The target is a bacterial dienelactone hydrolase domain-containing protein.

Target sequence: MAGKKSPGVRSSSVRFGSGITAFRALPKAKASRPAVILLHERYGIVRHTKDLTLKLAQAGYVGLAPDLFSRFTGDKKALQKGDVRVEPKDDEVIQDLGEAIDYLRKLEAVDSSRIAVVGICQTGRHSLLLTAHRKDLSSCIVYFGAVGGKEWATDEFRPEPIESLISKLSCPLLGVFGEADHIISVDDVLRFRACLEKEKKSYHVRIYRDAPHGWLNDTMPGRYRKEQAIDAWKLLLSFLKKTFGNGWDRSRILWTFESDFSPEYDFKKNVRRE

Starting minibinder: MSETPGSRAIRLYVRYVRAYRRGDAEEAERAYRLLRRALARVRKESTVDKTLRFPDPATGELLEALSRAR

All structures and binding effects described here come from computation, not from measurement.

## Step 1: Binder position 68

True or false: R68→Q is predicted to outperform the starting design, our first baseline, in binding the target.

Result: False, it is predicted to underperform. The mutation removes a positive charge from a loop near the binder's C-terminus. Neither version docks in a reliable orientation, so no contact can explain the drop.

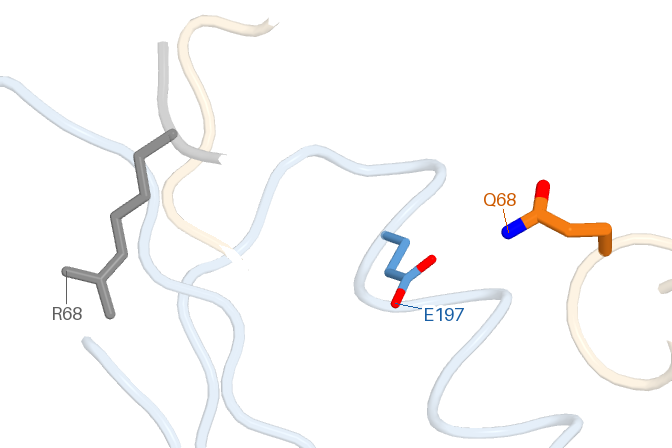
R68→Q near target E197, with the old binder overlaid on the new pose; close-ups show old side chains in gray, new ones in orange and target residues in blue. Here and below, any dashes link polar atoms that lie close in one sampled model; the description keeps to bonds found in a majority of the models.

## Step 2: Binder positions 10 and 18

Does I10→Y + R18→H retain less predicted affinity than the baseline?

Result: Yes, it retains less. The binder's first helix gains a bulky aromatic and swaps an arginine for a shorter, mostly neutral histidine. The docking remains uncertain, and the two effects cannot be separated.

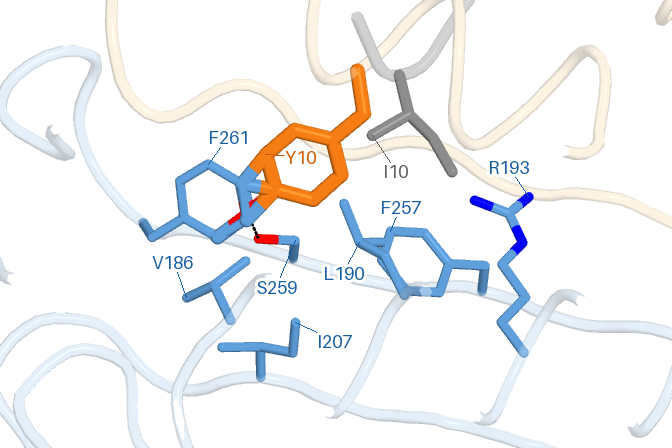
I10→Y among target residues including L190, R193, F257 and F261.

## Step 3: Binder position 53

Quick question: is R53→H expected to make the binder bind better?

Result: No, it is expected to bind worse. Histidine gives this position in the binder's first strand less reach and less charge, but with no dependable pose before or after, the cause is unknown.

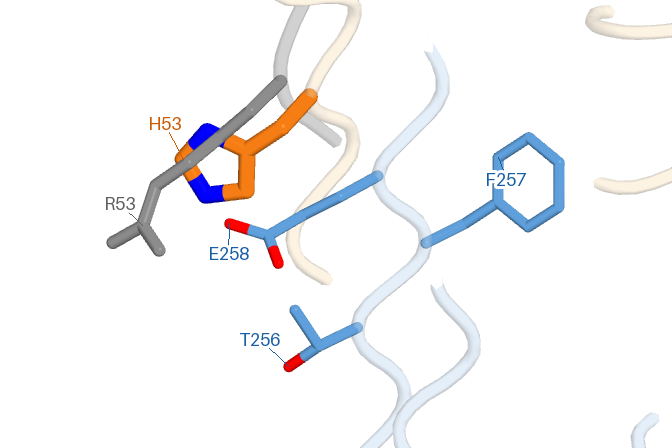
R53→H beside target T256, F257 and E258.

## Step 4: Binder positions 10 and 54

Say whether I10→E + F54→W hurts or helps predicted binding.

Result: It hurts. A hydrophobic helix residue becomes acidic, and a ring on the strand grows larger. The binder still has no settled placement, so neither mutation can be singled out.

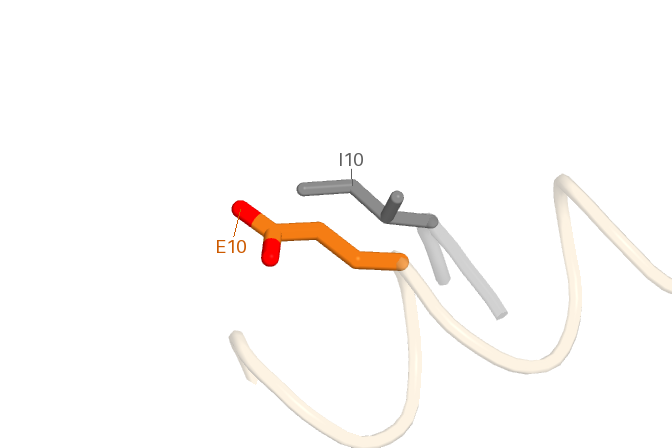
I10→E, with the old binder overlaid on the new pose and no target residue near enough to draw.

## Step 5: Binder position 49

Suppose the budget covers only variants predicted to improve binding. Does D49→Y qualify?

Result: It doesn't; predicted binding goes down. An aromatic ring replaces a small acid on the binder's strand, and again there are no trustworthy contacts to compare. The starting design remains the baseline.

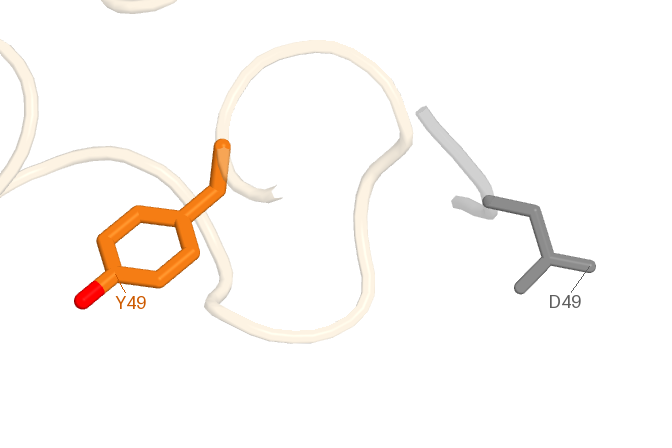
D49→Y, with the old binder overlaid on the new pose and no target residue in range.

## Step 6: Binder position 50

Does K50→I strengthen or weaken the modelled complex?

Result: It strengthens it greatly, and this variant becomes the baseline. The binder now takes up a defined position, with I50 resting against target W255. Its strand pairs with the target's strand through backbone hydrogen bonds, while its first helix lies alongside.

Isoleucine probably helps in two ways: it offers the tryptophan ring a nonpolar partner in place of a charged lysine, and its β-branched shape favors a strand conformation.

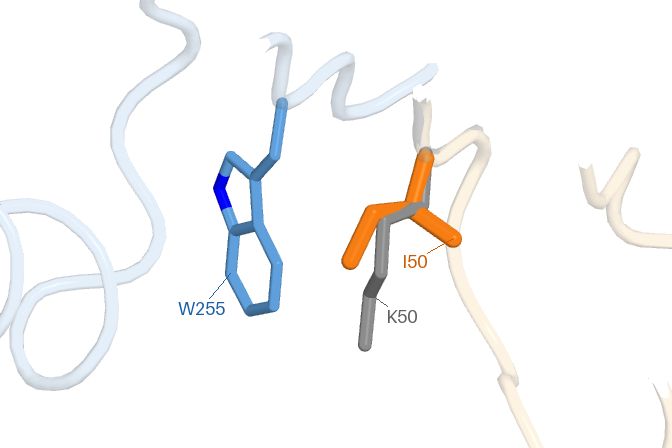
K50→I next to target W255.

## Step 7: Binder position 52

True or false: L52→Q is predicted to bind the target better than the baseline.

Result: False, it is predicted to bind far worse. Binder L52 only grazes target F257, yet with glutamine there the defined pose disappears. So light a contact hardly explains the loss. The leucine may instead support the binder's own hydrophobic core, holding the strand in place.

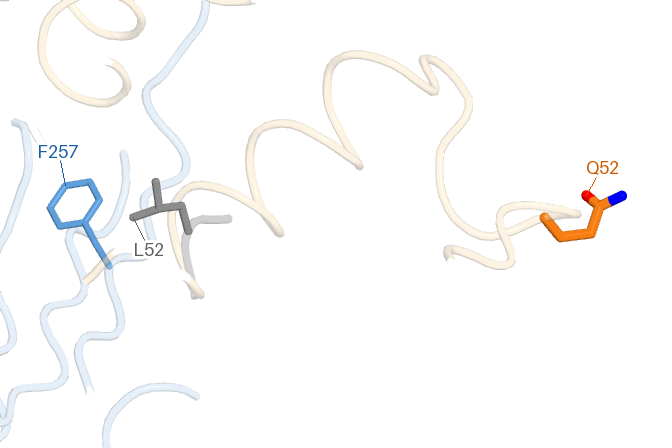
L52→Q near target F257, with the variant overlaid on the earlier pose.

## Step 8: Binder positions 17 and 21

Is V17→L + R21→M expected to retain less affinity than the baseline?

Result: Yes, far less. On the binder's helix, R21 forms a salt bridge with target E179, hydrogen-bonds to the backbone of S262, P263 and Y265, and packs along that loop. Methionine cannot reproduce those polar contacts and simply leans on target F261. Binder residue 17 moves from target F267 to S259 and F261.

The pose shifts, and binder T4, S7 and I10 lose their respective partners on a target helix: E197, R193 and L190. New contacts from binder Y13 and D49 do not compensate. Losing the arginine is a plausible cause, though V17→L may contribute.

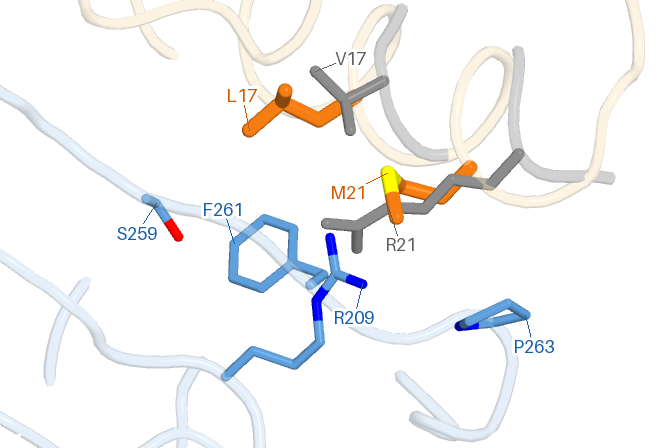
V17→L + R21→M with target R209, S259, F261 and P263, the old binder overlaid on the new pose.

## Step 9: Binder positions 21 and 53

Does R21→W + R53→Q raise predicted binding?

Result: No, it lowers it. Binder W21 merely brushes target R209, D260, F261 and P263, giving up the arginine's polar network. On the strand, Q53 keeps the backbone bond to target F257 and still lies against E258, but loses the salt bridge to E258 and the backbone bond to S259.

The binder shifts, and its F54 leaves target F257. Both arginines face acidic partners, so either replacement could account for the decline.

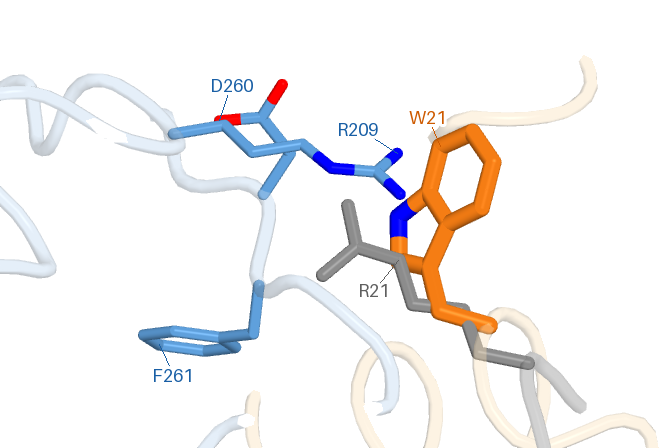
R21→W with target R209, D260 and F261, the old binder overlaid on the new pose.

## Step 10: Binder positions 18 and 51

Would R18→W + T51→V help or hurt binding in the model?

Result: Neither; it comes out about level, and the baseline stays. Binder residue 18 trades a salt bridge with target D187 for added packing on F261, while staying against F267. Valine is close to threonine in size and shape, and V51 keeps both the backbone bonds to target W255 and F257 and the packing on T256.

As the pose shifts, binder T4, S7 and I10 lose contacts with the target helix, while Y13 and V14 gain others. The gains and losses may roughly cancel.

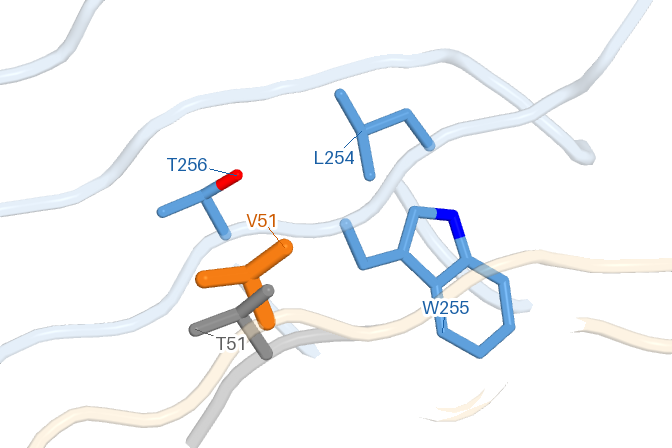
T51→V beside target L254, W255 and T256.

## Step 11: Binder position 51

Only predicted improvements earn a place in the budget. Does T51→I get one?

Result: It doesn't; predicted binding falls steeply. Binder I51 preserves the backbone pairing and adds target L254 to its packing on T256. However, the pose moves, and binder T4, S7 and I10 again lose their partners.

The same losses were tolerated in step 10, so they are not a full explanation. This time no new contacts elsewhere offset them, and isoleucine may be slightly too large for a site that accepted valine, albeit alongside R18→W.

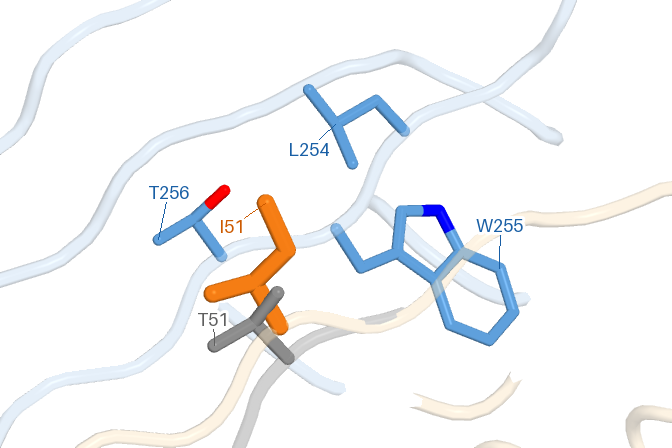
T51→I beside target L254, W255 and T256.

## Step 12: Binder positions 6 and 69

Is the complex predicted to be stronger or weaker with G6→S + A69→G?

Result: Stronger, and both mutations join the baseline. Near the start of the binder's helix, G6 has no persistent contact, whereas the S6 hydroxyl hydrogen-bonds to target E197. In the binder's tail, residue 69 bonds to target R252 through its backbone as either alanine or glycine. Binder R21 stops packing on target P263.

The new hydrogen bond makes serine the likelier source of the gain, although it is not tested alone.

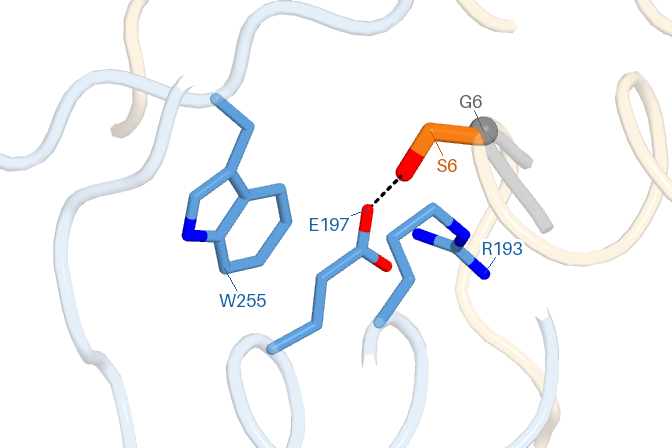
G6→S with target R193, E197 and W255.

## Step 13: Binder positions 18 and 50

True or false: R18→K + I50→R is expected to outperform the baseline.

Result: False, it is expected to underperform badly. Binder K18 keeps the positive charge but not the salt bridge to target D187, and finds no lasting partner. R50 still lies against target W255, but the pose shifts and binder S6 loses its bond to E197.

Since the D187 bridge was lost without overall cost in step 10, suspicion falls on position 50, where lysine also fared poorly. The paired mutations leave this unproven.

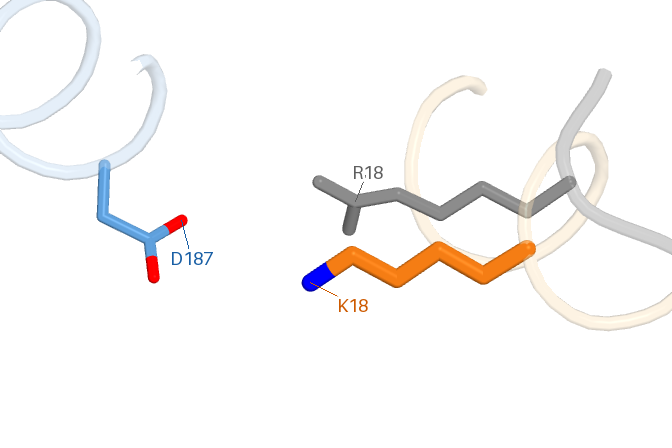
R18→K near target D187.

## Step 14: Binder position 55

Does P55→R leave the binder with less predicted affinity than the baseline?

Result: No, it holds more, and the mutation is carried forward. At the end of the binder's strand, both residues pack against target D260, but R55 adds a backbone hydrogen bond with S259. Binder Y20 also comes to rest on target P263.

Proline has no backbone NH to donate, so replacing it probably lets the strand pairing extend. No salt bridge to D260 appears, which suggests the backbone may matter more than the charge.

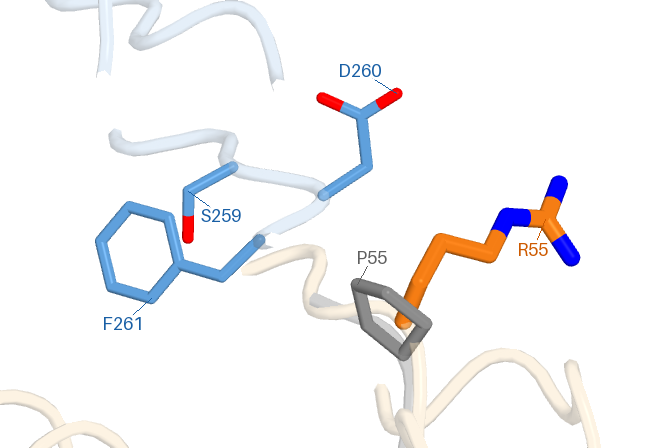
P55→R with target S259, D260 and F261.

## Step 15: Binder positions 20 and 48

Will Y20→H + V48→G improve binding in the model?

Result: No, it worsens it. On the binder's helix, H20 packs against target P263 as tyrosine did. In the loop before the binder's strand, V48 covers target I253 and W255, while glycine barely reaches I253. The lost hydrophobic packing and added flexibility seem the likelier causes, though histidine may share responsibility.

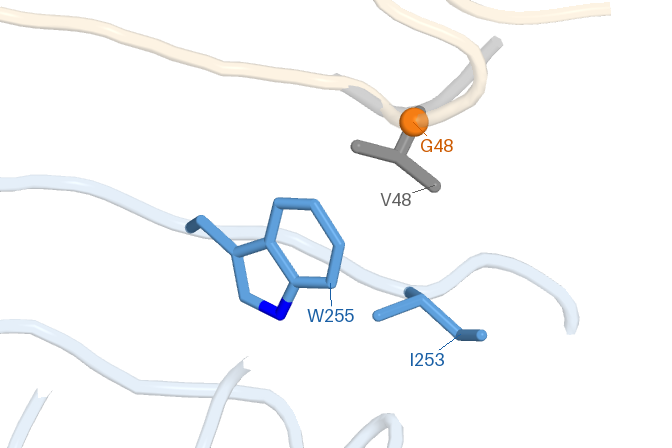
V48→G beside target I253 and W255.

## Step 16: Binder position 6

Say whether S6→N helps or hurts predicted binding.

Result: Neither; the two are about equal, so serine stays. Binder N6 keeps the hydrogen bond to target E197, adds one to Y203 and packs on W255, while binder T4 gains packing on E197. These extra contacts bring no clear benefit, suggesting that a small donor for E197 is enough.

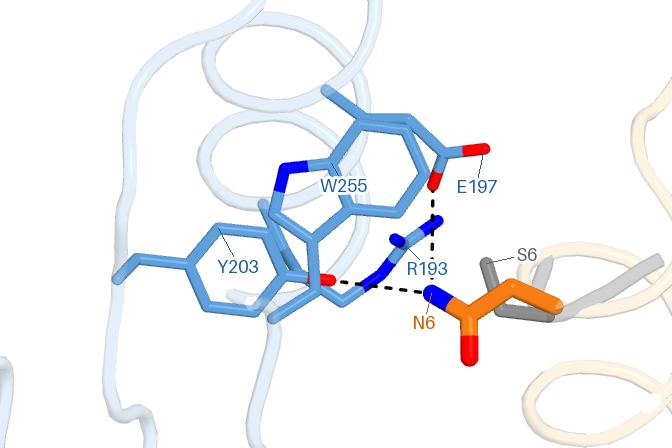
S6→N with target R193, E197, Y203 and W255.

## What the predictions favor

The best design comes from step 14 and carries G6→S + K50→I + P55→R + A69→G. It has a confidently modelled interface and is predicted to bind far better than the start.

Final sequence: MSETPSSRAIRLYVRYVRAYRRGDAEEAERAYRLLRRALARVRKESTVDITLRFRDPATGELLEALSRGR

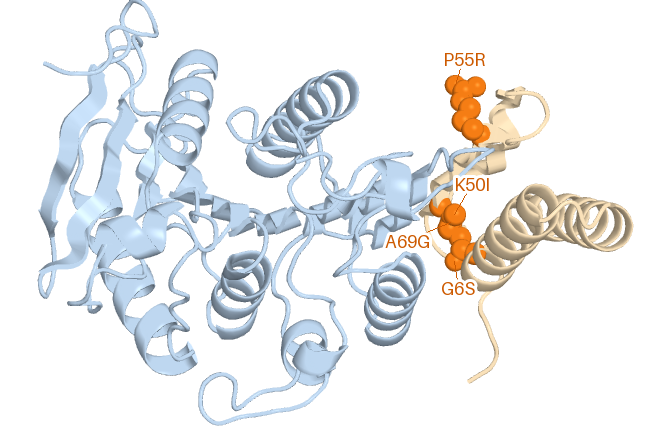
The final complex, with the target in pale blue, the binder in pale orange and the side chains that differ from the start as orange spheres.

The predictions favor a binder strand that pairs with target I253 through S259, using the backbones of binder residues 49, 51, 53 and 55. Binder V48 and I50 supply hydrophobic cover for target W255, and F54 does so for F257. Position 51 suits a small branched side chain, 52 does better with leucine than glutamine, and 55 appears to need a free backbone NH. Binder D49 and R53 complement the charges of target R252 and E258.

Along the binder's helix, small hydrogen-bonding residues at 4, 6 and 7 suit target E197, with S7 also reaching R193. Nonpolar and aromatic side chains at 10, 13, 14 and 17 cover target L190, F257 and F261, and Y20 meets P263. Arginine looks best at 21, where it reaches target E179 and the neighboring loop backbone, while the bridge from binder R18 to target D187 seems replaceable.

The predictions argue against lysine or arginine at binder position 50, isoleucine at 51, glutamine at 52 and proline at 55. Less certainly, because they were tested in pairs, glycine at 48 and the loss of arginine at 21 or 53 are also disfavored.